# Designing a nanobody against a phage tail assembly chaperone

The target is a phage tail assembly chaperone from unclassified Alcaligenes.

Target sequence: MRHDNLIYVLLKKYPAAVHGQDFWVGHPINRTTGEQSGAPFIMDWRLENTSMPTSEDIADLWQQYGEEALAYEFSTNARAQRDALLLELDSIVNNPLRFTSFEAVEQSSLAEYRQALLDVPQQAGFPNAIDWPKKPECIARA

Starting nanobody, numbered sequentially along the chain: DVQLQESGGGLVQAGGSLRLSCAASGSLDDMAMVGWWRQAPGKEREFVARILEGGSTKLADSVKGRFTISIDSAENTLALQMNRLKPEDTAVYYCFANDGKQYWGQGTQVTVSS

The predicted pose of the binder on its target:
Amino acid sequence: MRHDNLIYVLLKKYPAAVHGQDFWVGHPINRTTGEQSGAPFIMDWRLENTSMPTSEDIADLWQQYGEEALAYEFSTNARAQRDALLLELDSIVNNPLRFTSFEAVEQSSLAEYRQALLDVPQQAGFPNAIDWPKKPECIARA
Amino acid sequence: DVQLQESGGGLVQAGGSLRLSCAASGSLDDMAMVGWWRQAPGKEREFVARILEGGSTKLADSVKGRFTISIDSAENTLALQMNRLKPEDTAVYYCFANDGKQYWGQGTQVTVSS
Repeated sequence: MRHDNLIYVLLKKYPAAVHGQDFWVGHPINRTTGEQSGAPFIMDWRLENTSMPTSEDIADLWQQYGEEALAYEFSTNARAQRDALLLELDSIVNNPLRFTSFEAVEQSSLAEYRQALLDVPQQAGFPNAIDWPKKPECIARA
Repeated sequence: DVQLQESGGGLVQAGGSLRLSCAASGSLDDMAMVGWWRQAPGKEREFVARILEGGSTKLADSVKGRFTISIDSAENTLALQMNRLKPEDTAVYYCFANDGKQYWGQGTQVTVSS
């Protein structure tokens, strides 16, 4: 479970709550990498009419909402990655001098790649398992 | 980066069994999701089975009751037990893991002859 996954499942049960006002989530960090090194936890709980969820309550929320929480995280990350790849591609294909320097077959590969990136959210495996389009080799020469 | 390597594919007669295995260079128990997808020639990649963090399993309707997915934590391997195989199970089977990043194996061929 990631930090944002815990926030997500808590907000499914407490939709009026606000992270950073009504409750706070923390996570342990690997001091060498700066990455999350263990399960997230509730640092503070200020909802007046509700007891702080226990570890068992969090496990039950994960059982109920975990697939949805992961799908939300994976969709958000996938759209960000696709948008970054589109930005890189468009810096090349929106420059007429760069684009016209490619062979006709390379221009077609770039167009197909761009369309495949746009179509990522329509894949059957989206967002859990994505078939990322292969970046054309000619991009490395640009 | 986590590397995934499938094994156990091959040729089998209809009604037979195979056990696929996937070795991982990183801990499978730390993954948000691990599973198997398959792709037949001329078809889109399709879901077979997955395990979520916490142990919840899901199988595609087409394989329920015939396939079983499991993790061997001691060996750090993901397994797919395939029983009562049908010709329509013929595909390349891919090991899959996701920890916020997506990891795929190279695939292993399963061929079921009638």

Every structure and outcome here is a model's prediction, and none has been checked by experiment.

## Step 1

Problem: What happens when A32F puts an aromatic ring into the binder's CDR1?

Solution: The mutation is expected to hurt badly, so the starting design remains the baseline. Ala32 rests against target Leu70. Phe32 also reaches target Met1 and Arg2, but the binder shifts, and its Met33 and Phe96 leave target Asn128 and Ala129. The ring probably needs more room than the original arrangement offers.

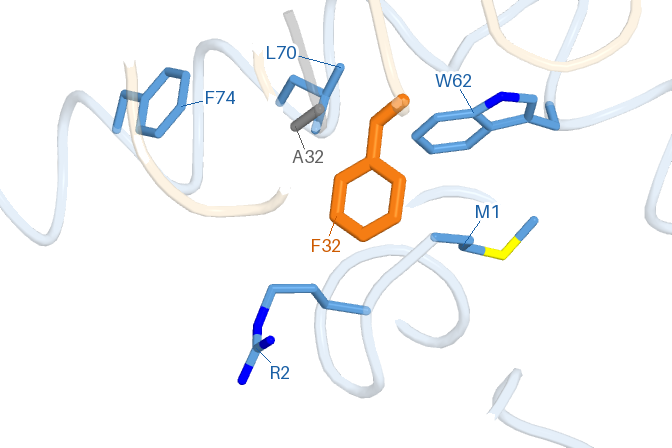
A32F, with the old side chain gray, the new one orange, and target residues including Met1, Arg2 and Leu70 blue. Each close-up shows one of several predicted models, with close polar atoms joined by dashes; the text goes by what most predictions agree on, which may be fewer bonds.

## Step 2

Problem: K58E reverses a charge in CDR2, and Q102N shortens an amide side chain in CDR3. How does the pair fare?

Solution: It is expected to hurt severely and is dropped. In the baseline, Lys58 grazes target Glu67, while Gln102 lies against target Ala129 and Ile130 and hydrogen-bonds to the latter's backbone. The variant cannot be placed reliably. Charge repulsion, shorter reach or both could be responsible.

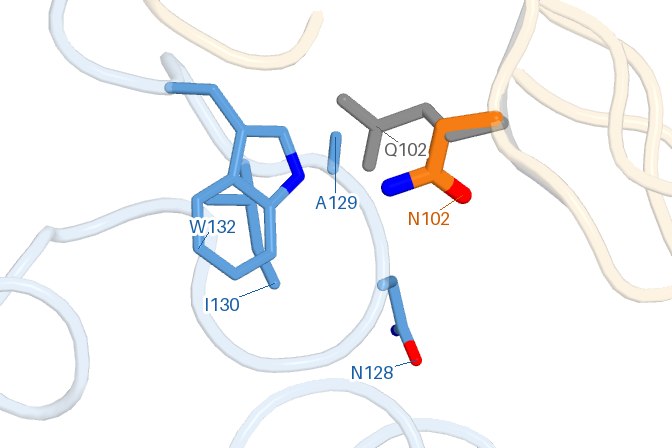
Q102N, overlaid on the earlier pose, beside target Ala129 and Ile130.

## Step 3

Problem: What does G100W, replacing a CDR3 glycine with tryptophan, do?

Solution: We expect it to hurt greatly, and the baseline stands. Gly100 only brushes target Phe74, and with Trp100 no dependable binding arrangement emerges. The bulky indole may be hard to fit beside this target helix.

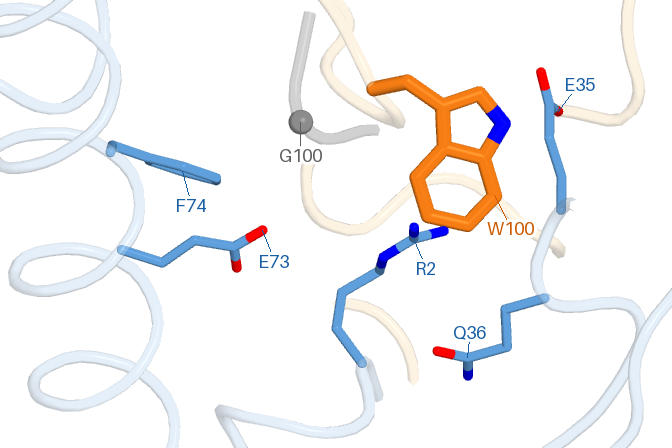
G100W, overlaid on the earlier pose, near target Arg2, Glu73 and Phe74.

## Step 4

Problem: R50K exchanges one positive side chain for another in CDR2. Does it matter?

Solution: Yes, the swap is expected to hurt, so Arg50 stays. Arginine and lysine each form a salt bridge with target Glu67, which leaves the difference unexplained by the contacts.

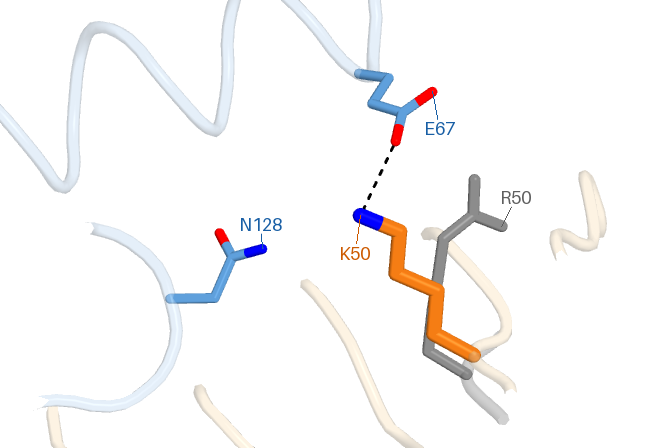
R50K beside target Glu67 and Asn128.

## Step 5

Problem: What follows when L52F makes a CDR2 leucine aromatic?

Solution: Expect it to hurt a great deal; Leu52 is retained. Leucine sits against target Glu67, and phenylalanine spreads onto target Trp62, Gly66 and Leu70 as well. Over in CDR3, however, Asn98 loses its hydrogen bond to target Asn128, and Gln102 no longer packs against target Ala129 and Ile130. The local gain seems to cost the binder its fit on the target's loop.

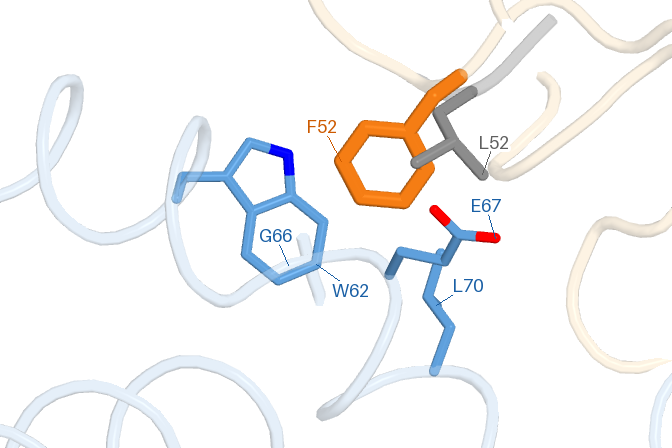
L52F among target Trp62, Gly66, Glu67 and Leu70.

## Step 6

Problem: E53G and K58Y each remove a charge from CDR2. What is their joint effect?

Solution: Together they are expected to hurt heavily, and neither is kept. Glu53 touches target Met1 and hydrogen-bonds to its backbone, while its own backbone bonds to target Trp62. Lys58 lies at the fringe of target Glu67. The variant has no trustworthy pose, and the blame cannot be divided between the mutations.

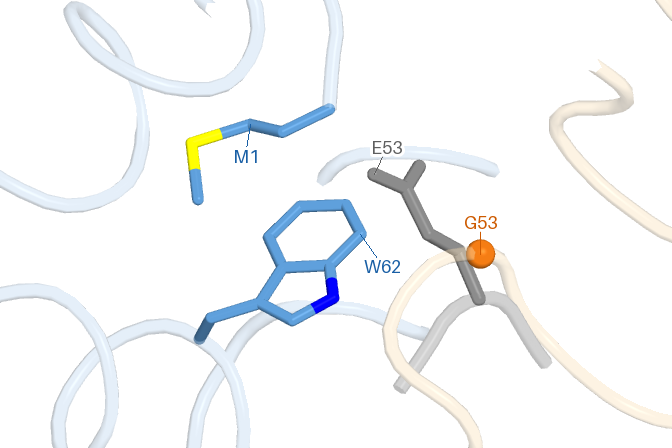
E53G beside target Met1 and Trp62.

## Step 7

Problem: How does the binder respond to S56N in CDR2 with N98R in CDR3?

Solution: The pair is expected to help and becomes the baseline. Asn56, like the serine before it, only skims target Gln63. Arg98 keeps asparagine's contact with target Phe74 and its hydrogen bond to the Asn128 backbone, adding one to the backbone of target Pro127. Binder Leu52 also gains target Leu70. Arginine's long reach and hydrogen-bond donors plausibly suit the loop's carbonyls, though this step alone cannot assign credit.

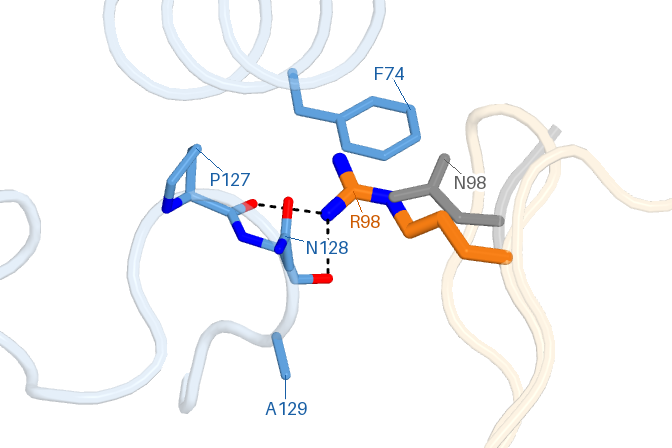
N98R with target Phe74, Pro127 and Asn128.

## Step 8

Problem: What if R98W puts tryptophan at that same CDR3 position?

Solution: This is expected to hurt sharply, and Arg98 remains. The binder moves, and residue 98 abandons target Phe74, Pro127 and Asn128 for Gly20 and Trp24. Binder Met33, Trp37 and Leu52 lose contacts too. A rigid indole probably cannot reproduce arginine's bonding to the loop backbone.

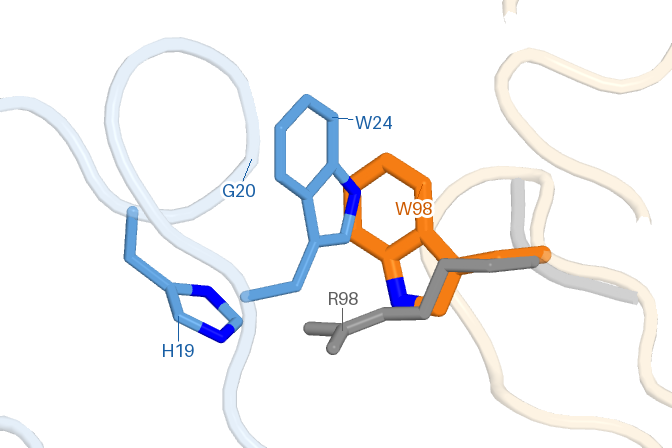
R98W, with the old binder overlaid on the new pose, near target His19, Gly20 and Trp24.

## Step 9

Problem: L52Y and R98Y place tyrosines in CDR2 and CDR3. Where does that leave the design?

Solution: They are expected to hurt it badly, so the baseline holds. Leu52 had been touching target Glu67 and Leu70, and Arg98 target Phe74, Pro127 and Asn128. Now no convincing pose appears. Aromatic rings have fared poorly at each position separately, so either tyrosine could contribute.

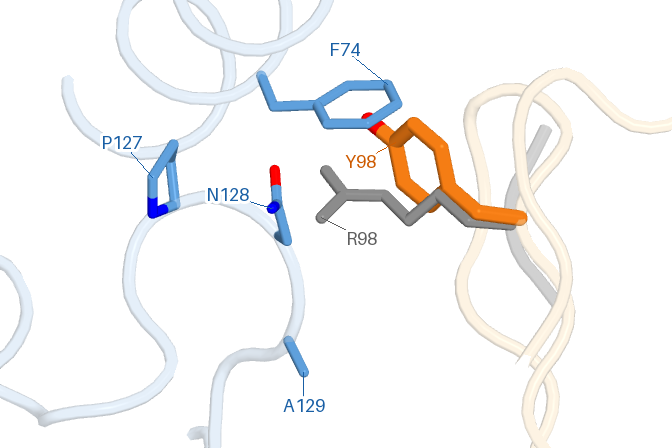
R98Y, overlaid on the earlier pose, by target Phe74, Pro127 and Asn128.

## Step 10

Problem: What comes of G100Q, which adds a polar side chain to CDR3?

Solution: We expect it to help, and it joins the baseline. Gly100 has no consistent partner, whereas Gln100 hydrogen-bonds to target Glu73, although binder Leu52 lets go of target Leu70. A slender, flexible amide apparently suits this polar part of the helix better than tryptophan does.

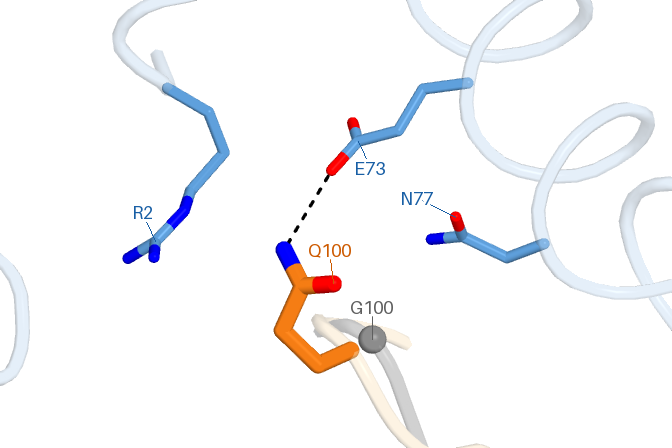
G100Q near target Arg2, Glu73 and Asn77.

## Step 11

Problem: Q102G removes a side chain further along CDR3. What is the result?

Solution: Its removal is expected to hurt severely, so Gln102 stays. Glycine has no side chain to cover target Ala129 and Ile130 or bond to the Ile130 backbone, and the binder's placement becomes uncertain. This suggests that Gln102 is an anchor, consistent with step 2.

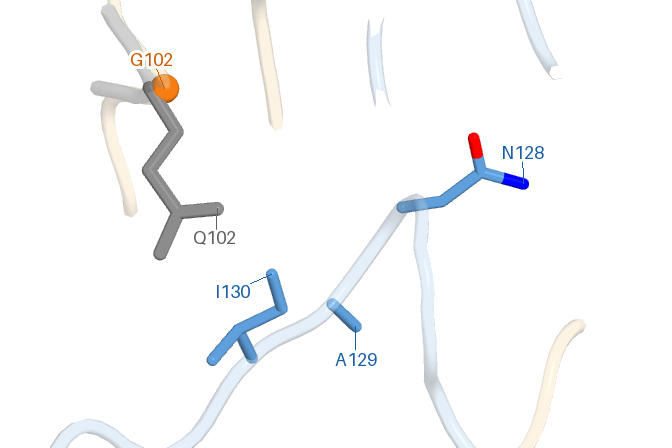
Q102G beside target Asn128, Ala129 and Ile130.

## Step 12

Problem: How does F96W, enlarging a ring at the start of CDR3, turn out?

Solution: The larger ring is expected to help and is carried forward. Phe96 leans on target Ala129, while Trp96 leans on Asn128. Binder Met33 gains target Leu70, and binder Leu52 trades target Glu67 for Trp62 and Gly66. The broad indole may fit the loop in a way that also settles the other CDRs against the helices.

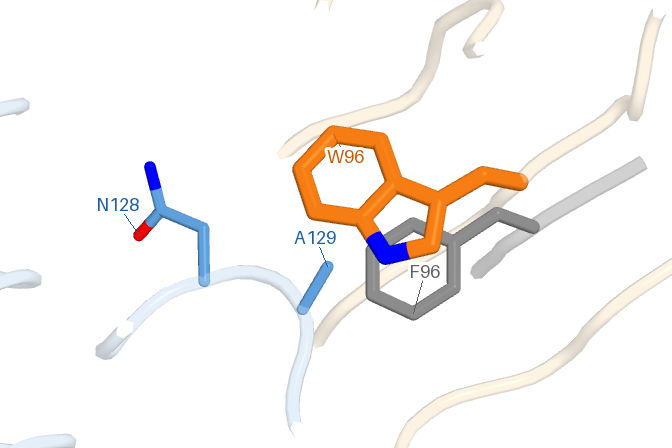
F96W against target Asn128 and Ala129.

## Step 13

Problem: A32V in CDR1 and G54D in CDR2 both enlarge small residues. What do they do together?

Solution: Expect them to hurt greatly; the baseline is unchanged. Val32 meets target Leu70 just as alanine does. Gly54 hardly reaches target Gln63, and Asp54 presses against target Trp62. Meanwhile binder Leu52 loses target Trp62 and Gly66, and the backbone of binder Glu53 loses its bond to Trp62. Crowding is a plausible cause, but neither mutation is tested alone.

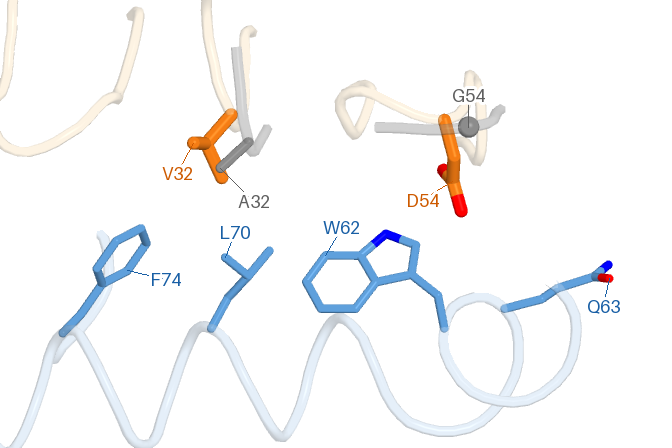
A32V and G54D with target Trp62, Gln63, Leu70 and Phe74.

## Step 14

Problem: L52K adds a charge to CDR2, while Q100G restores glycine in CDR3. Which way does this go?

Solution: The combination is expected to hurt a great deal and is discarded. Lys52 replaces leucine's packing against target Trp62 and Gly66 with a bond to the Trp62 backbone and contact with Leu70. Gly100 forfeits glutamine's hydrogen bonds to target Glu73 and Asn77. The backbones of binder Glu53 and Asn56 also release target Gln63, so the damage may come from both loops.

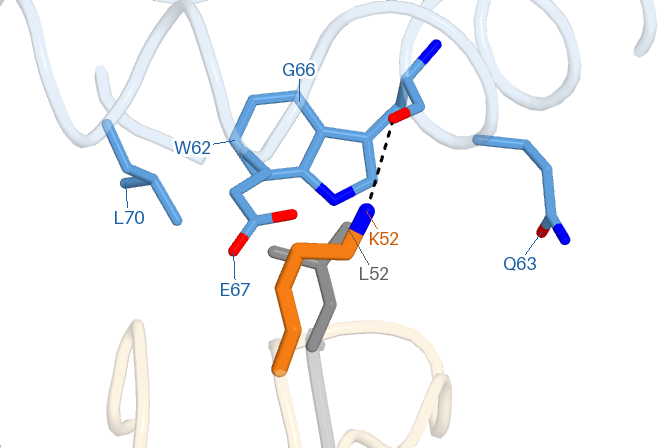
L52K among target Trp62, Gln63, Gly66 and Leu70.

## Step 15

Problem: What happens when E53G in CDR2 accompanies R98K in CDR3?

Solution: These mutations are expected to hurt, and both are set aside. Gly53 keeps the backbone bond to target Trp62 but loses those to Met1 and Gln63. Lys98 touches target Phe74 and Asn128 without arginine's hydrogen bonds to the loop. Positive charge alone may be insufficient at binder position 98, though E53G clouds that inference.

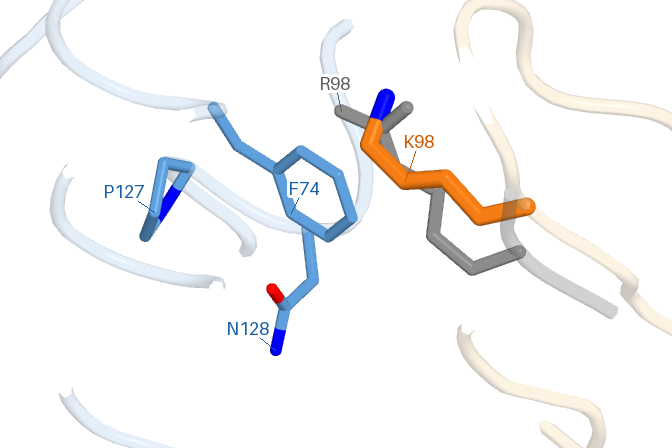
R98K beside target Phe74, Pro127 and Asn128.

## Step 16

Problem: R98N returns this CDR3 position to asparagine. What effect does that have now?

Solution: We expect the reversal to hurt, so the baseline keeps Arg98. Asn98 still contacts target Phe74 and bonds to the Asn128 backbone, but misses Pro127. Binder Gln100 loses its bond to target Glu73, although binder Trp96 gains one to target Asn128. This single mutation isolates arginine's advantage, which probably comes from its reach.

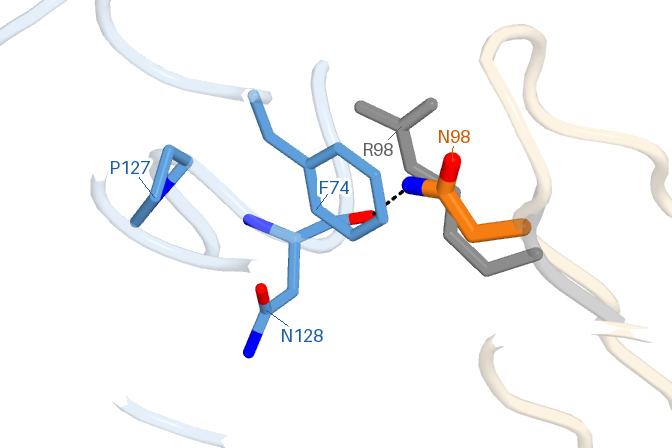
R98N beside target Phe74, Pro127 and Asn128.

## Step 17

Problem: What does R50H, putting a shorter and mostly neutral side chain in CDR2, change?

Solution: It is expected to make little difference, and the baseline stays. The salt bridge to target Glu67 disappears, with His50 only grazing Glu67 and Asn128. Binder Leu52 moves from target Trp62 to Glu67 and Leu70, perhaps compensating. Since lysine keeps the bridge in step 4 yet fares worse, the bridge alone seems not to decide the outcome.

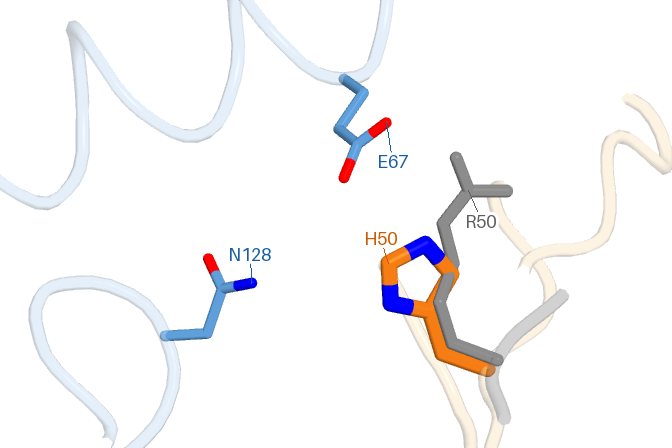
R50H near target Glu67 and Asn128.

## What this target wants

The best design comes from step 12 and carries S56N, F96W, N98R and G100Q, which together are expected to help greatly relative to the start.

Final sequence: DVQLQESGGGLVQAGGSLRLSCAASGSLDDMAMVGWWRQAPGKEREFVARILEGGNTKLADSVKGRFTISIDSAENTLALQMNRLKPEDTAVYYCWARDQKQYWGQGTQVTVSS

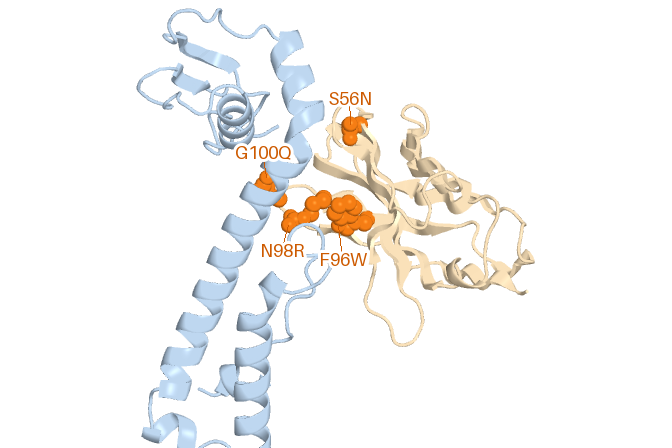
The final complex, with the target pale blue, the binder pale orange, and side chains that differ from the start as orange spheres.

The predictions favor a CDR3 that grips the target's loop from Pro127 to Ile130. That calls for long hydrogen-bond donors, Arg98 and Gln102, to reach its backbone, and a broad ring, Trp96, against target Asn128. Framework Trp37 and Trp104 add packing against target Ala129. On the nearby helix, the predictions favor a flexible amide, binder Gln100, bonding to target Glu73 and Asn77.

In the binder's other loops, they favor a small Ala32 against target Leu70, an aliphatic Leu52 against target Trp62 and Gly66, and Glu53 reaching target Met1, although Glu53 is only ever changed alongside another residue. Binder Arg50 and Lys58 pair with target Glu67, with histidine tolerated at 50 and lysine disfavored there.

The predictions argue against the aromatic rings tried at binder positions 32, 52, 98 and 100, against trimming Arg98 or Gln102, and against any new local contact that costs the binder its existing hydrogen bonds to the target's backbone.